Designing a Minibinder for a Cyanobacterial Helix-Turn-Helix Protein

How does a small helical protein grip a surface that is partly oily and partly charged? This site, on a helix-turn-helix (HTH) containing protein from Cyanophyceae, mixes hydrocarbon side chains with acidic, basic and polar ones. A binder must shield the former from water without leaving the latter buried and unpartnered.

The target sequence: MMKTSKPQQTQATVLKQIRETLSLTQFEFAAKTGISLSTIQRAESGQREPNLSYEQWKKFTSIARQAGFDPEKLPDRLSEKVAI

The starting binder, 73 residues long: SFFIEKFLNSMSSEELISLFNKVADKGPFDAFSDEFLQKVGQRYVSLKESGDIEELIKLVKEFLVSYFKKILN

Modelled complex:
Amino acid sequence: MMKTSKPQQTQATVLKQIRETLSLTQFEFAAKTGISLSTIQRAESGQREPNLSYEQWKKFTSIARQAGFDPEKLPDRLSEKVAI
Amino acid sequence: SFFIEKFLNSMSSEELISLFNKVADKGPFDAFSDEFLQKVGQRYVSLKESGDIEELIKLVKEFLVSYFKKILN
Repeated sequence: MMKTSKPQQTQATVLKQIRETLSLTQFEFAAKTGISLSTIQRAESGQREPNLSYEQWKKFTSIARQAGFDPEKLPDRLSEKVAI
Repeated sequence: SFFIEKFLNSMSSEELISLFNKVADKGPFDAFSDEFLQKVGQRYVSLKESGDIEELIKLVKEFLVSYFKKILN
């Protein structure tokens, strides 16, 4: 059974994949989640795993569901470069 | 700085939105507080969802003037 065939060299982070699935800019994503733009930029570049407040987490999970993802099945790190 | 305003005032609504989307997707935003960006962003999303296009374009132009004044200085 094939698990993966793709090098990880150009894979977008989990957070970026969710945002782009809904065609949201970073600016819009920040507005909808309450996560600061600097935090989003660092997380999407893979520089730092974001620390979300409970309120930010709730808004993020609502958006992830709109994008067609089950938040409980997402990778443990939003800044990880892994296909979802 | 008044050149920034003249340039942006000469742009069509479609051109302003296109420019805004490019800025909004990538930044940089370091010159602005998180609170300011959140407030502008929340108003932008609200106006876009309600279809108030005249207020949306006004907000976009005001933001882009402020944005380019700060990042080019």

Every structure and every effect on binding here is computed rather than measured. Each mutant is made from, and compared with, the current lead, the best design so far.

Problem: What follows from the binder substitutions F20→M in helix 2 and G27→I in the next loop?

Solution: A predicted gain, and both are carried forward. M20 rests against target F27, as the phenylalanine does. Where glycine only grazes target Q41, I27 makes a backbone hydrogen bond to it and lies against target F27 and L37, plausibly shielding that oily patch. Nearby, binder Y44 reaches target F27, binder F29 shifts from the patch to target S38, and binder A24 loses its backbone hydrogen bond to target F27. Neither substitution can be credited alone.

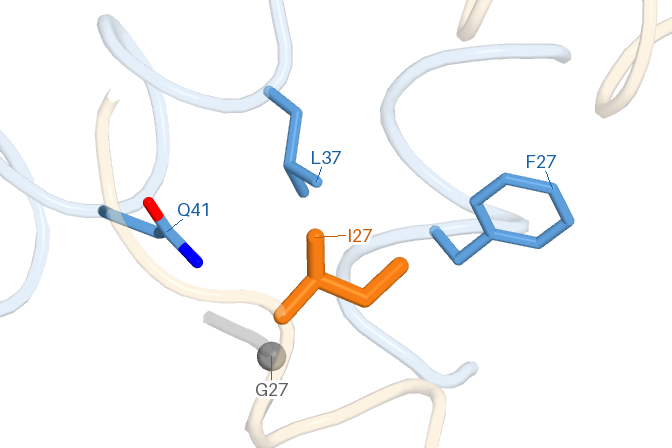
G27→I beside target F27, L37 and Q41, with the old side chain gray, the new one orange and target residues blue. In every panel, a dashed line is a polar contact in that particular model; a bond that most other predictions lack is treated as absent in the text.

Problem: Suppose the binder takes A24→I in helix 2 and Y44→V in helix 3?

Solution: The predicted loss is large, with no reliable bound arrangement. In the lead, A24 touches target T25 and F27, while Y44 covers target F27 and E28. Isoleucine may crowd one spot while valine falls short at the other.

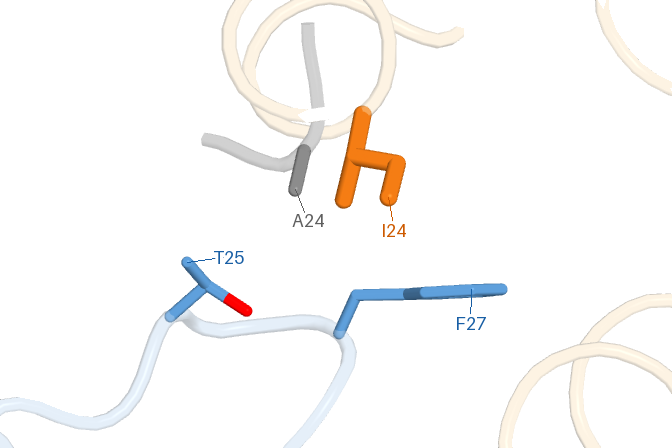
A24→I near target T25 and F27.

Problem: How does the binder fare with D25→Q in helix 2 and G41→L in helix 3?

Solution: The modelled interface deteriorates sharply, and the binder cannot be placed with confidence. D25 forms a salt bridge with target R19, touches T25 and hydrogen-bonds to the Q26 backbone; neutral glutamine cannot keep the charge pair. Binder G41 skims target F27 and A31, where leucine may lack room.

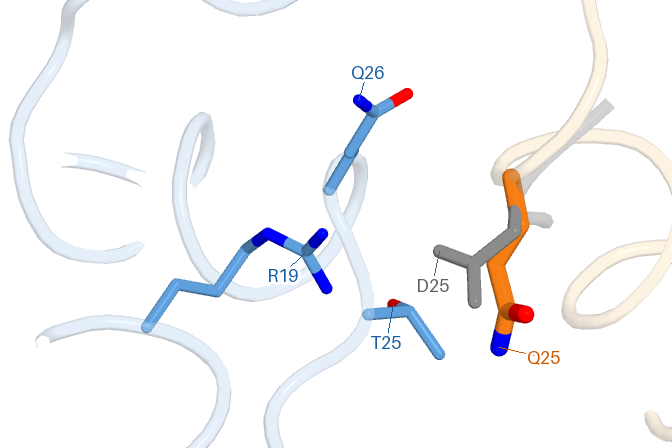
D25→Q near target R19, T25 and Q26.

Problem: What about F29→M in the binder's loop, together with Y44→D?

Solution: These are predicted to destabilize the complex severely, leaving its geometry uncertain. The lead's F29 lies along target S38, Q41 and R42. Aspartate at 44 would swap a ring for a negative charge beside target E28, a plausible source of repulsion.

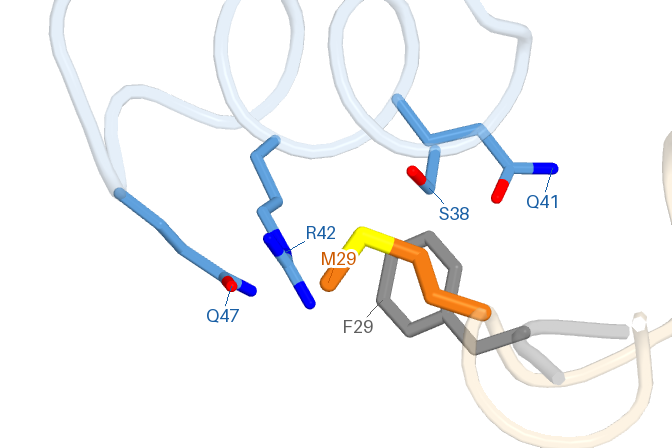
F29→M near target S38, Q41, R42 and Q47.

Problem: What happens if a binder lysine moves from helix 3 to helix 2, through A24→K and K48→A?

Solution: A large predicted loss. K24 keeps alanine's contacts with target T25 and F27 and forms a salt bridge with target E28. But A48 gives up the original bridge to E28, and binder Y44 loses touch with that glutamate too. Charge pairs apparently are not interchangeable.

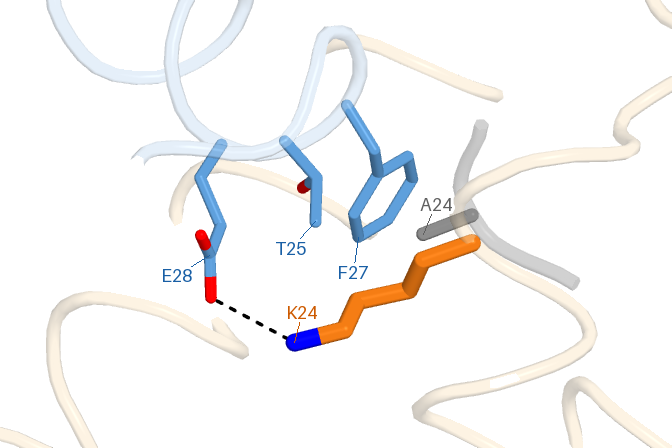
A24→K beside target T25, F27 and E28.

Problem: How do F29→N and G41→W affect the binder?

Solution: They bring a steep predicted loss and no dependable binding mode. Asparagine removes the ring lying against target S38, Q41 and R42. Tryptophan puts the largest side chain where glycine already brushes target F27 and A31, so a clash seems likely.

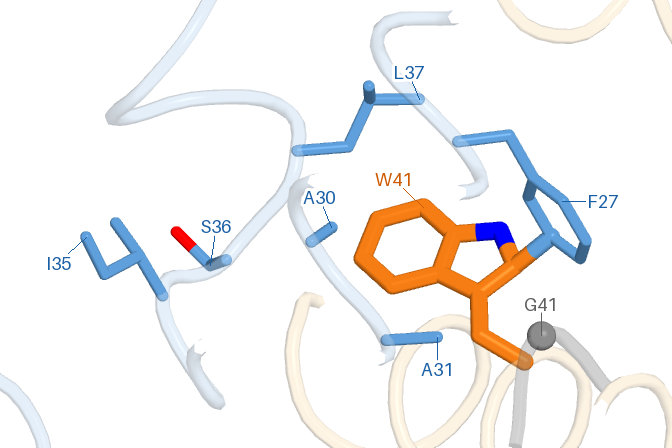
G41→W near target F27, A30, A31, I35, S36 and L37.

Problem: Consider K48→R and E49→T, neighbors in binder helix 3. What results?

Solution: The modelled interface deteriorates. Arginine preserves the salt bridge to target E28, but short, neutral threonine loses the one to target K32 and finds no lasting partner. That missing charge pair is the likelier cause.

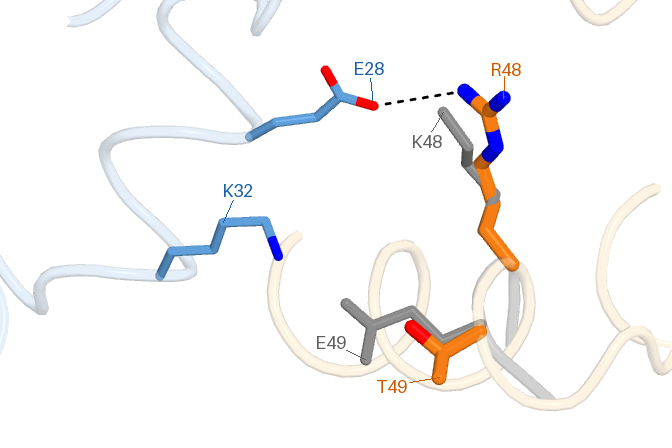
K48→R and E49→T beside target E28 and K32.

Problem: What if binder helix 3 receives Q38→F and G41→L?

Solution: The predicted loss is severe, and no convincing complex emerges. Q38 hydrogen-bonds to the backbone of target A30 and I35 and touches G34. A rigid ring cannot make those bonds, and leucine may again crowd target F27 and A31.

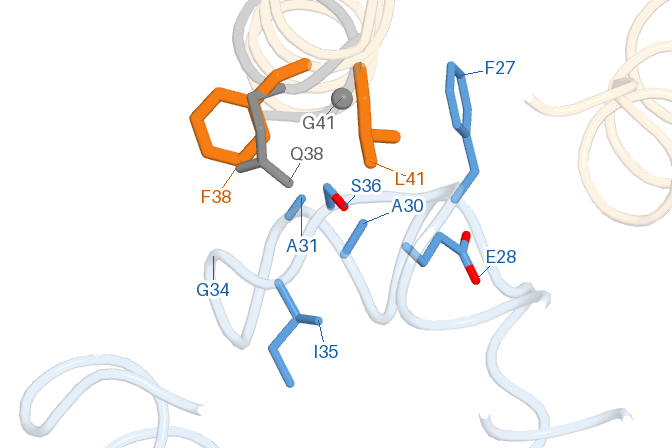
Q38→F and G41→L near target F27, E28, A30, A31, G34, I35 and S36.

Problem: What does A24→G do by itself in binder helix 2?

Solution: It is predicted to stabilize the complex and joins the lead. Alanine's packing against target T25 and F27 gives way to a restored hydrogen bond between the backbones of binder 24 and target F27. Glycine usually weakens helices, but here it probably lets the chains draw closer.

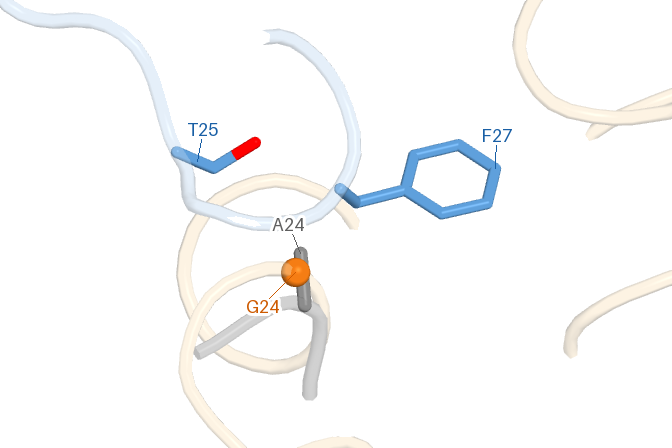
A24→G beside target T25 and F27.

Problem: How does N21→Y, in binder helix 2, combine with Y44→V?

Solution: The modelled interface deteriorates greatly. Y21 settles against target T25, which asparagine hardly reaches, but V44 only grazes target F27 and E28. The new contact apparently cannot make up for the broad ring removed at 44.

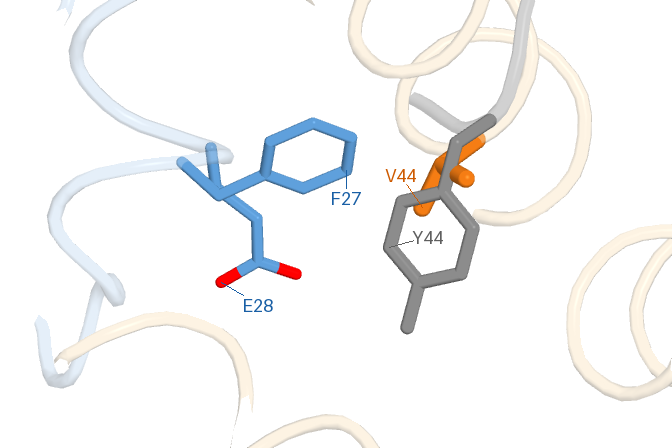
Y44→V beside target F27 and E28.

Problem: What is the effect of K69→T in binder helix 4?

Solution: The prediction is essentially unchanged, and the lead stays. Neither residue holds a contact with the target, which probably explains the indifference.

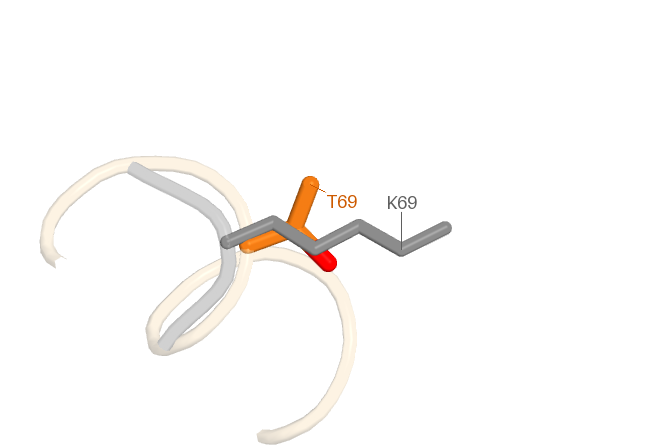
K69→T, with no target residue close enough to draw.

Problem: Next come Y44→H and E49→Y in binder helix 3. Gain, loss or neither?

Solution: A predicted loss. Histidine keeps tyrosine's contact with target F27 but not E28. Y49 leans on target K32 without glutamate's salt bridge, and binder F29 loses target Q41. Packing seems a poor replacement for charge pairing, though the substitutions are not separated.

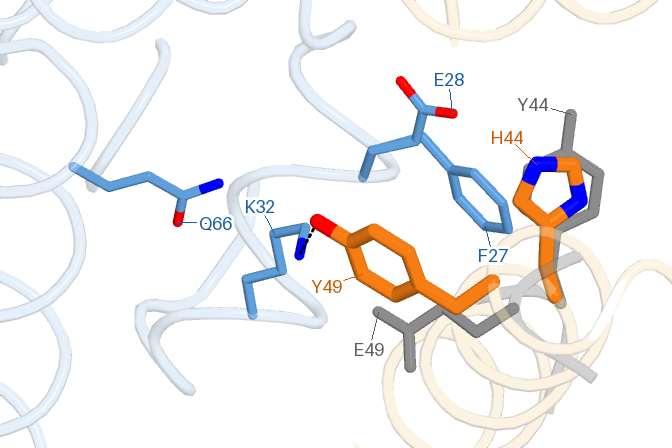
Y44→H and E49→Y near target F27, E28, K32 and Q66.

Problem: What comes of D25→S with L37→K in binder helix 3?

Solution: The pair is predicted to destabilize the complex greatly, with no trustworthy placement. Serine cannot form aspartate's salt bridge with target R19. Lysine would bring charge to where binder L37 meets the hydrophobic target F27 and L37. Either could be responsible.

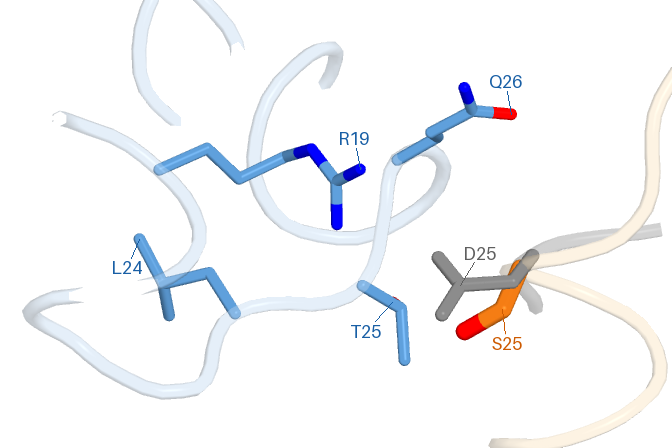
D25→S, laid onto the earlier design's pose, near target R19, L24, T25 and Q26.

Problem: And the binder substitutions F29→W and Y44→R?

Solution: The predicted loss is large, and the binder's position becomes uncertain. Tryptophan may be too bulky where F29 meets target S38 and Q41. Arginine could in principle pair with target E28, but it removes the aromatic ring covering target F27.

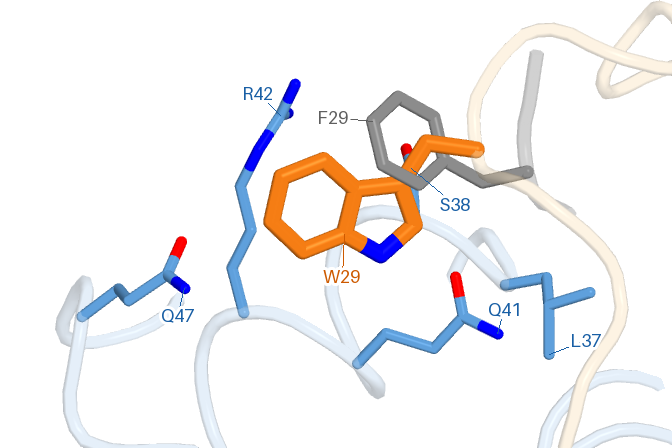
F29→W near target L37, S38, Q41, R42 and Q47.

Problem: How does the binder respond to L37→M alone?

Solution: The modelled interface holds about level, so leucine stays. Methionine covers the same target F27 and L37, suggesting that either hydrophobic chain serves. Binder D34 gains a hydrogen bond to target S38, while binder V45 loses contact with target E28.

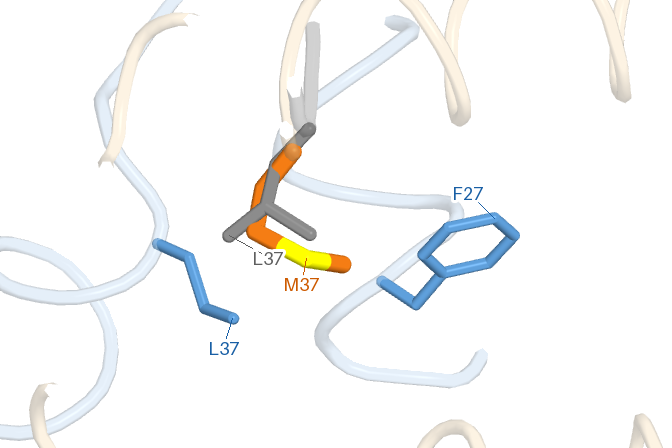
L37→M beside target F27 and L37.

Problem: What happens when L37→K accompanies F63→Y in binder helix 4?

Solution: A heavy predicted loss follows, without a credible bound structure. Binder F63 only brushes target F27. Since methionine is tolerated at 37 and both lysine mutants fare badly, charge against target F27 and L37 is the stronger suspect, though the added hydroxyl may contribute.

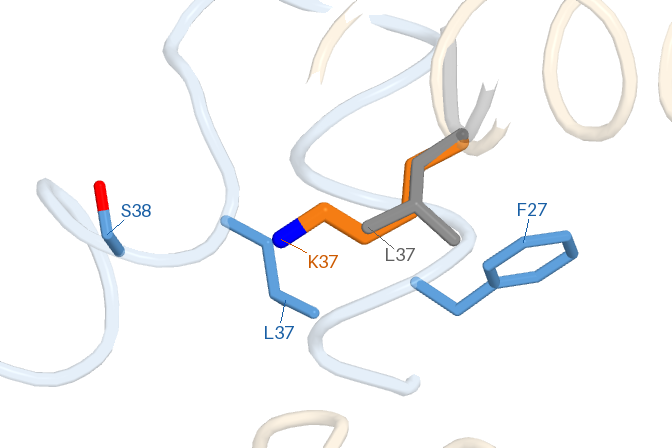
L37→K, laid onto the earlier design's pose, near target F27, L37 and S38.

Problem: Where do G24→T and F29→L leave the binder?

Solution: With little predicted change, and neither is kept. T24 packs against target F27 in place of glycine's backbone bond, and L29 retains target S38 but not Q41. Binder D25 also loses its hold on target R19, T25 and Q26. The contacts do not explain why these losses cost so little.

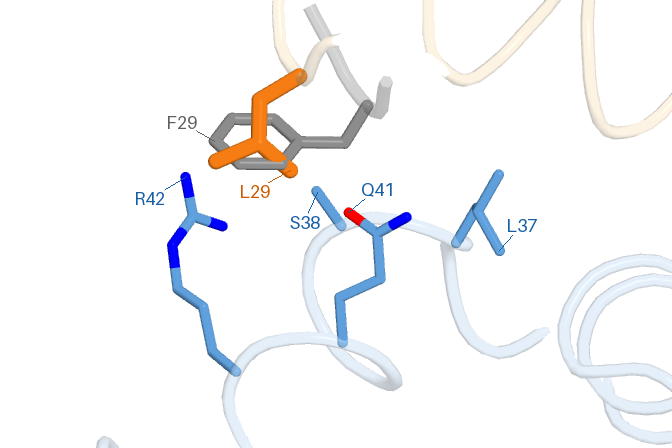
F29→L beside target L37, S38, Q41 and R42.

Problem: What do F29→T and Q38→M do to the binder?

Solution: The modelled interface improves, and both are carried forward. Threonine keeps contact with target S38, adds target L37 and hydrogen-bonds to Q41, where phenylalanine only packs. M38 trades glutamine's bonds to the target A30 and I35 backbone for packing against A30, still touching G34. Binder D34 gains a hydrogen bond to target S38. A small hydroxyl-bearing residue may suit the polar edge, and a flexible chain the shallow surface, but their contributions are not separated.

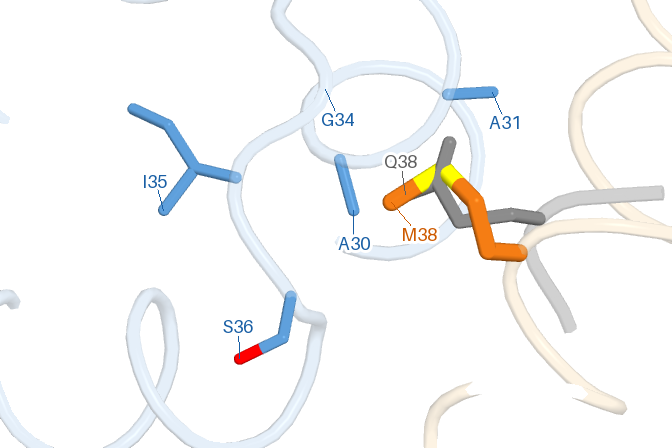
Q38→M beside target A30, A31, G34, I35 and S36.

The best design overall carries F20→M, A24→G, G27→I, F29→T and Q38→M. It shows a large predicted gain over the start, with a confidently modelled interface.

Its sequence: SFFIEKFLNSMSSEELISLMNKVGDKIPTDAFSDEFLMKVGQRYVSLKESGDIEELIKLVKEFLVSYFKKILN

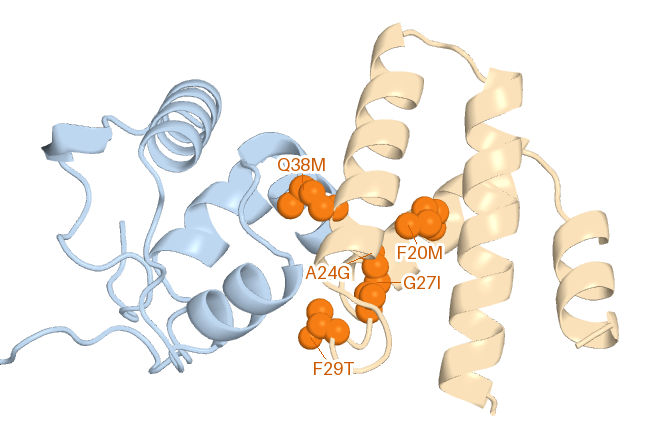
The whole final complex, with the target pale blue, the binder pale orange and side chains that differ from the start as orange spheres.

What, then, does this target want? The predictions favor hydrophobic cover for target F27 and L37, supplied by binder M20, I27, V40 and Y44, with leucine or methionine at 37. They favor glycine at binder 24 for a backbone hydrogen bond to target F27, threonine at 29 toward target Q41, and methionine at 38 against target A30 and G34.

Around that core they favor complementary charges: binder K48 for target E28, binder E49 for target K32, and binder D25 for target R19, although one mutant loses this last pair at little cost. They argue against bulk at binder 41, lysine at 37, replacing Y44, and removing the charges at 48 and 49. Each of those cautions rests on paired substitutions, so the blame remains an inference.